The target is a bacterial GST N-terminal domain-containing protein, or one domain of it: MSETQEVTVYSRNHCPYCDQVKKYLQTNNIEYVEKNVELNEAFAEELWNMGMQSVPVTVIGENKILGMNVTKFKQVLNL

The starting binder is a nanobody, numbered sequentially along its chain: EVQLVESGGGLVQPGRSLTLSCAASGSISRFDTTGWYRQAPGKQRELVAAILLHFTRYADSVKGRFTISRDNAKNSIYLQMNSLRPEDTALYYCARLGFDAYGENYWGQGTQVTVSS

All structures and outcomes here come from computational prediction, not from an assay.

Does G98T, in the binder's CDR3, improve complementarity with the target?

Yes, predicted binding improves greatly, and the edit is kept. Like the glycine, the threonine only grazes the target, near S54. However, binder F99 gains packing against target R12, V37 and L47, while binder D32 loses its salt bridge to R12 and binder T33 its hydrogen bond to the target's Q53 backbone. Replacing flexible glycine may settle the loop into a better shape.

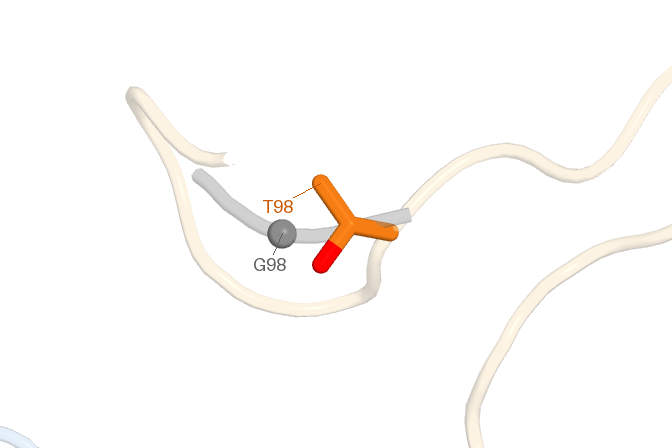
G98T is shown with the old residue gray and the new one orange; target residues, blue in close-ups, are too distant to be drawn. Dashes in these pictures mark polar contacts in a single prediction; the text counts only contacts that most of the models share.

What would you expect F55R, in CDR2, to do to the strength of binding?

It is predicted to weaken it severely. The phenylalanine lies against target E45 and W48. Arginine forms a salt bridge with E45 and a hydrogen bond with target N49, but leaves W48. The polar links apparently cannot make up for lost hydrophobic contact with the tryptophan.

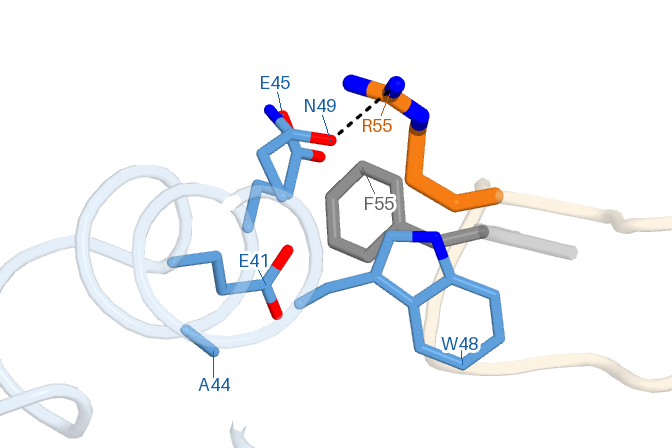
F55R is shown with target E41, A44, E45, W48 and N49.

What does T98P, in CDR3, do to the strength of the complex?

It strengthens the modelled complex, so proline replaces threonine in the best design so far. Where threonine only brushes target Q53 and S54, proline makes a hydrogen bond to S54 through its backbone. Its ring restricts backbone rotation, which plausibly holds the loop in a shape suited to binding.

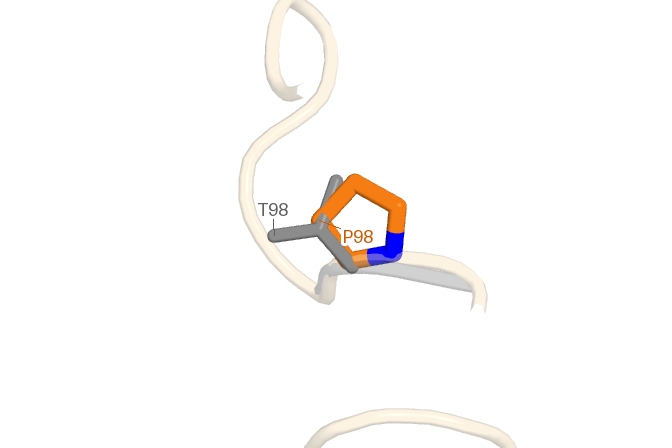
T98P is shown with no target residue near enough to draw.

Does binding rise after L53H, in CDR2?

No, predicted binding falls sharply. Leucine rests against target E41, whereas histidine hardly reaches it. Glutamate has a short hydrocarbon stretch before its charged tip, and an aliphatic side chain may fit there better than a flat, polar ring.

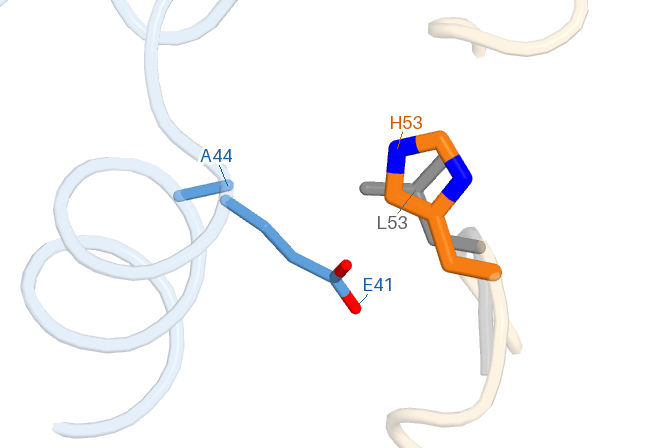
L53H is shown beside target E41 and A44.

True or false: relative to the best design so far, F55L in CDR2 would favor binding?

False; computed binding is about the same, and F55 stays. Leucine preserves the packing against target E45 and W48, although backbone hydrogen bonds from binder T56 and P98 disappear. The position seems to need a hydrophobic side chain, but not necessarily an aromatic one.

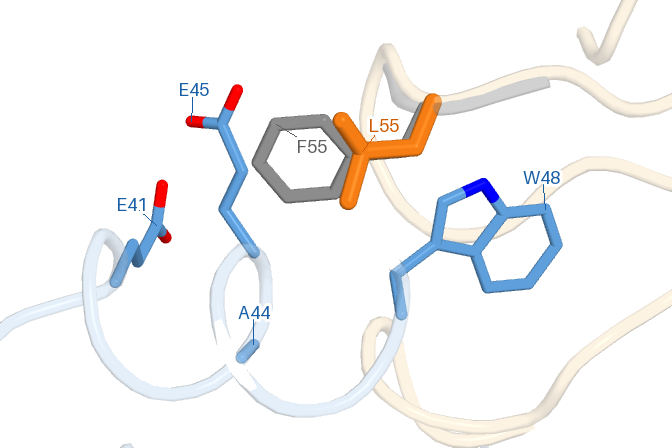
F55L is shown with target E41, A44, E45 and W48.

What consequence does R57V, in CDR2, have for binding?

Predicted binding becomes much weaker. Arginine both lies against target W48 and hydrogen-bonds to its backbone, while valine keeps only the packing. The backbone hydrogen bonds from binder T56 to target W48 and from binder P98 to target S54 also go, suggesting that the long, polar arginine helps seat more than its own loop.

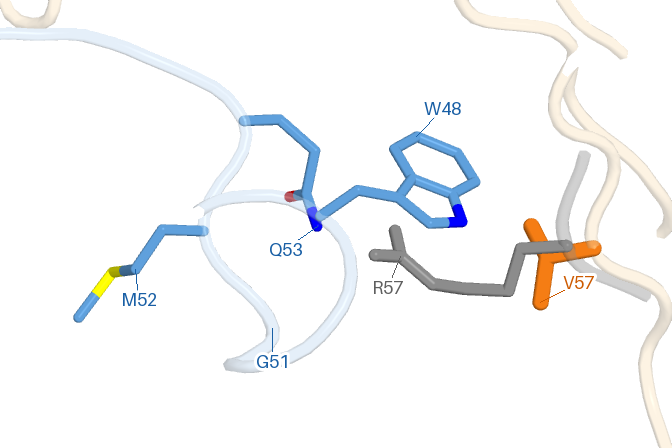
R57V is shown with target W48, G51, M52 and Q53.

Does L53Q, in CDR2, improve the fit at the interface?

No, modelled binding worsens greatly. Glutamine makes little of leucine's contact with target E41. Binder F55 picks up contact there, but binder R30 loses its salt bridge to E41 and binder F31 comes away from target V37. As with histidine, a polar side chain seems a poor substitute.

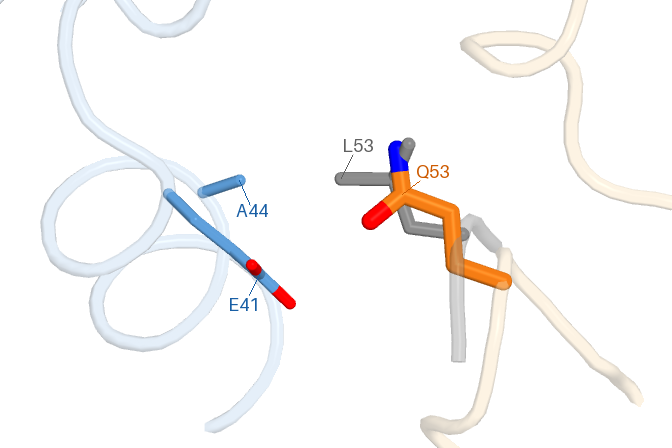
L53Q is shown beside target E41 and A44.

What, if anything, would you expect F99S, in CDR3, to do to binding?

The prediction is that it weakens it. Phenylalanine nestles among target R12, V37, L47, Q53, S54 and V55. Serine retains only the R12 contact and the hydrogen bond between its backbone and that of V55, and the salt bridge to R12 passes from binder D100 to binder D32. Serine is probably too small and polar to fill this partly hydrophobic site.

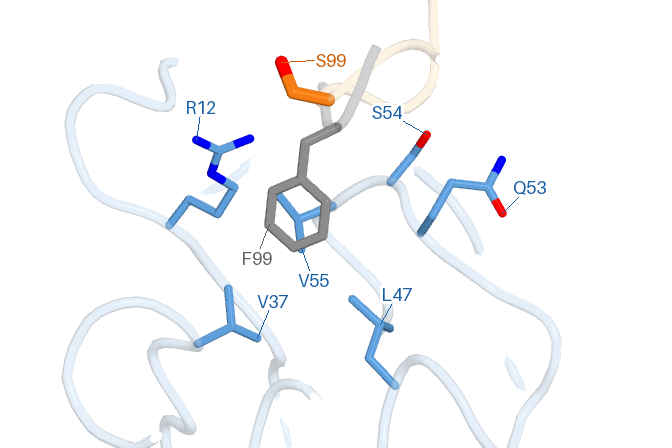
F99S is shown among target R12, V37, L47, Q53, S54 and V55.

What does I51W, in CDR2, do to the strength of the complex?

It greatly weakens the predicted complex. Isoleucine has only glancing contact with target W48, and the tryptophan variant cannot be placed reliably on the target, so contacts do not explain the result. The bulky ring might disturb the nanobody's own packing.

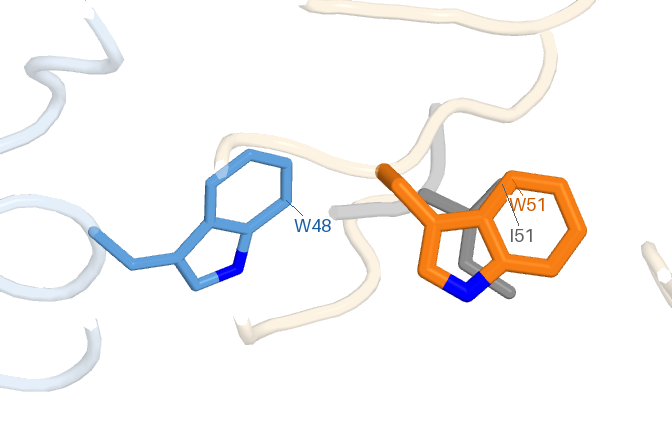
I51W is shown near target W48, with the variant laid onto the earlier design's pose.

Does binding rise after F99D, in CDR3?

No, computed binding falls steeply. Aspartate keeps the backbone hydrogen bond with target V55 and forms a salt bridge with target R12, but phenylalanine's packing vanishes, and binder D100 loses its own bridge to R12. The edit appears merely to trade salt bridges while putting a charge beside hydrophobic residues.

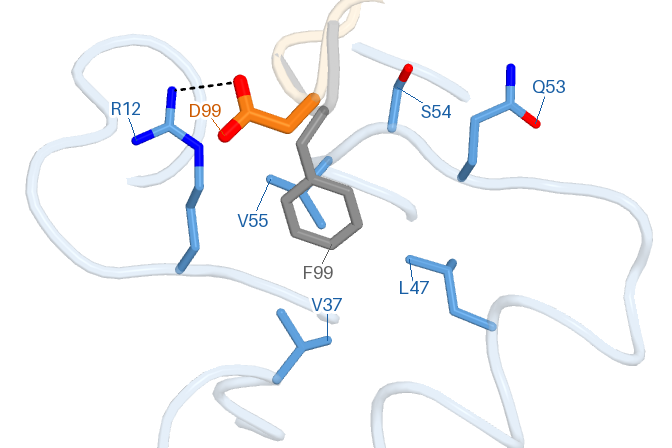
F99D is shown among target R12, V37, L47, Q53, S54 and V55.

True or false: F31N, in CDR1, would favor binding over the best design so far?

False; it is predicted to disfavor binding strongly. Phenylalanine touches target V37 and E38, asparagine only E38. Binder F99 also loses contact with target V37, L47 and Q53, so the large hydrophobic side chain in CDR1 may help support the packing of CDR3.

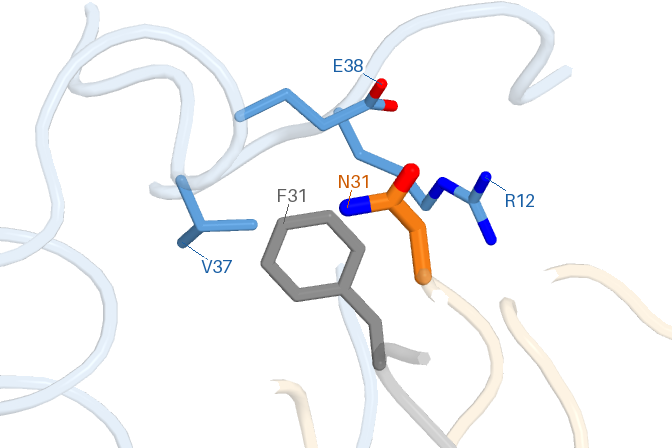
F31N is shown with target R12, V37 and E38.

What consequence does L53V, in CDR2, have for binding?

Modelled binding becomes weaker. Valine still lies against target E41, but binder P98 loses its backbone hydrogen bond to target S54. The loss is milder than with histidine or glutamine, suggesting that aliphatic character helps and that leucine's extra reach matters too.

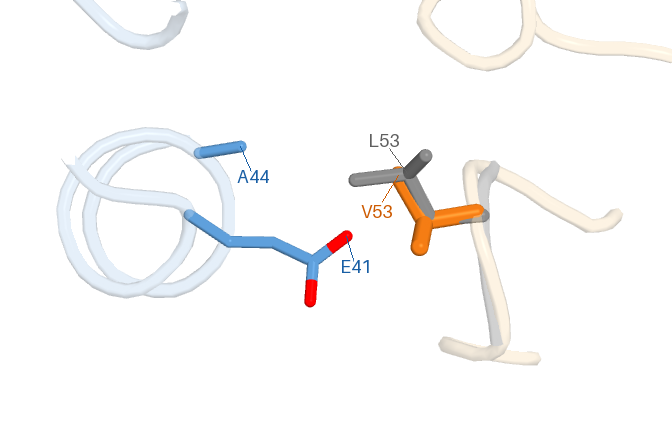
L53V is shown beside target E41 and A44.

Does F31K, in CDR1, improve complementarity with the target?

No, predicted binding is far worse. No dependable arrangement of the complex emerges, so lysine's contacts are unknown. A positive charge near target E38 might look attractive, but it seems no substitute for the ring that rests on target V37 and E38.

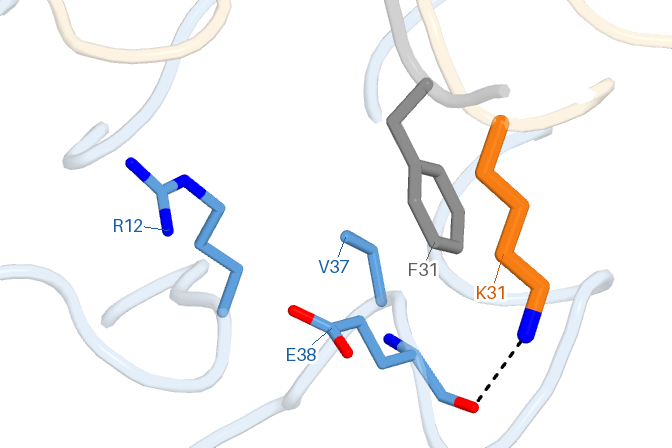
F31K is shown with target R12, V37 and E38.

What would you expect L53P, in CDR2, to do to binding?

It is expected to weaken it greatly. Proline scarcely meets target E41, leucine's partner. Binder L47 and A50 gain contact with target W48, but binder T56 and R57 lose their hydrogen bonds to it. Proline probably both lacks the reach and distorts the loop.

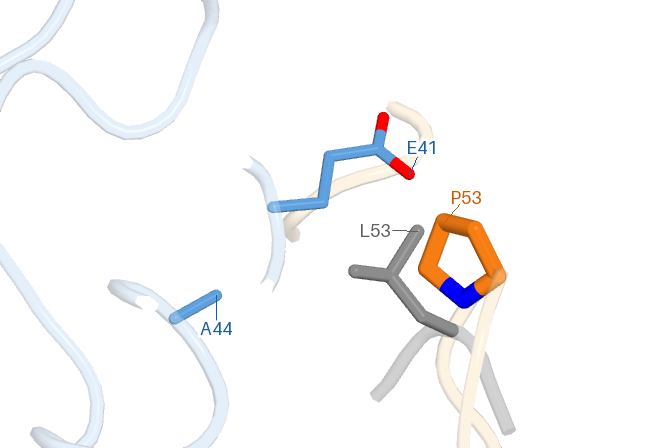
L53P is shown beside target E41 and A44.

What does S29V, in CDR1, do to the strength of the complex?

It weakens the computed complex. Serine hydrogen-bonds to target R12, whereas valine makes no lasting contact with the target. The likely cause is the missing hydroxyl, since a hydrocarbon side chain cannot accept a hydrogen bond from arginine.

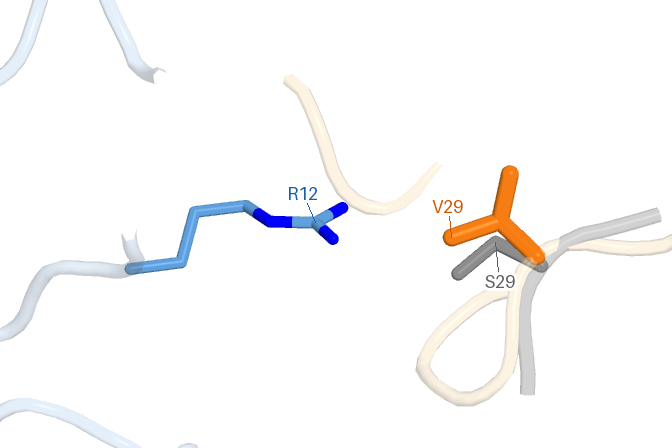
S29V is shown beside target R12.

Does binding rise after A101L, in CDR3?

No, it is predicted to fall. Leucine keeps alanine's contact with target L66 and its backbone hydrogen bond with target V55, and adds contact with target S54. However, binder Y102 loses its hydrogen bond to the backbone of target M68. The extra bulk may nudge this neighbor out of place.

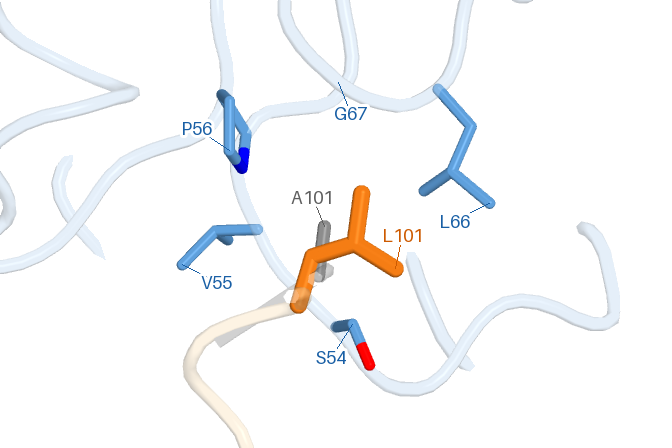
A101L is shown with target S54, V55, P56, L66 and G67.

True or false: relative to the best design so far, F99L in CDR3 would favor binding?

True; predicted binding improves, and the edit is kept. Leucine retains packing against target R12, V37, S54 and V55, along with the backbone hydrogen bond to V55. It gives up target L47 and Q53, and binder F31 leaves V37, so the contacts alone do not explain the gain. Unlike serine or aspartate, leucine is hydrophobic, and it may fit more comfortably than a rigid ring.

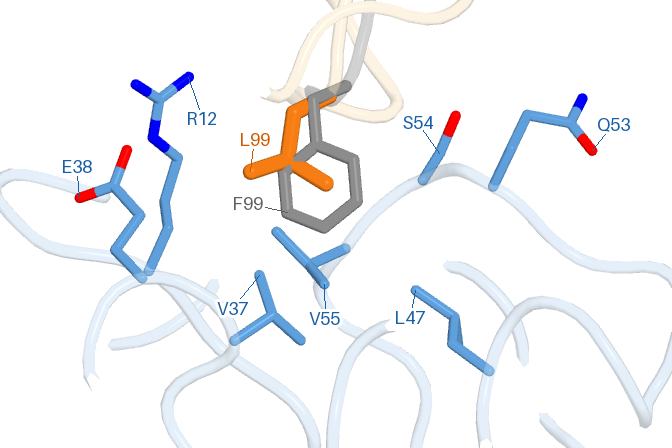
F99L is shown among target R12, V37, E38, L47, Q53, S54 and V55.

The best design overall carries G98P/F99L and is predicted to bind far better than the start, with a confidently modelled interface.

Its sequence is: EVQLVESGGGLVQPGRSLTLSCAASGSISRFDTTGWYRQAPGKQRELVAAILLHFTRYADSVKGRFTISRDNAKNSIYLQMNSLRPEDTALYYCARLPLDAYGENYWGQGTQVTVSS

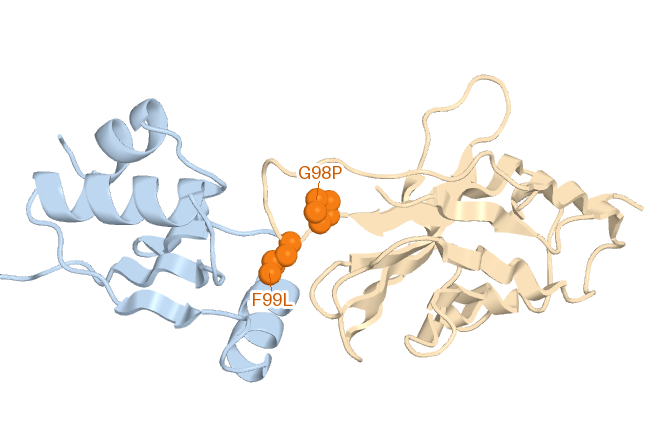
The whole final complex is shown with the target pale blue, the binder pale orange and the side chains that differ from the start as orange spheres.

Against this target, the predictions favor a CDR3 that lies along target S54 and V55 and bonds to them through its backbone. On the binder, that means a restrained residue at 98, best of all proline, a hydrophobic one at 99, with leucine ahead of phenylalanine, and a small alanine at 101. Alongside them, binder D100 pairs with target R12, and binder Y102 reaches target Y17, G67 and M68.

Around target W48, they favor phenylalanine or leucine at binder position 55 and a hydrogen-bonding arginine at 57. Target E41 is met by binder L53 and a salt bridge from binder R30. CDR1 also does best with phenylalanine at 31, against target E38, and serine at 29.

The predictions argue against polar or charged replacements at binder positions 31, 53, 55 and 99, even where an opposite charge lies nearby on the target. They also disfavor added bulk at 51 or 101, valine at 29 or 57, and valine or proline at 53.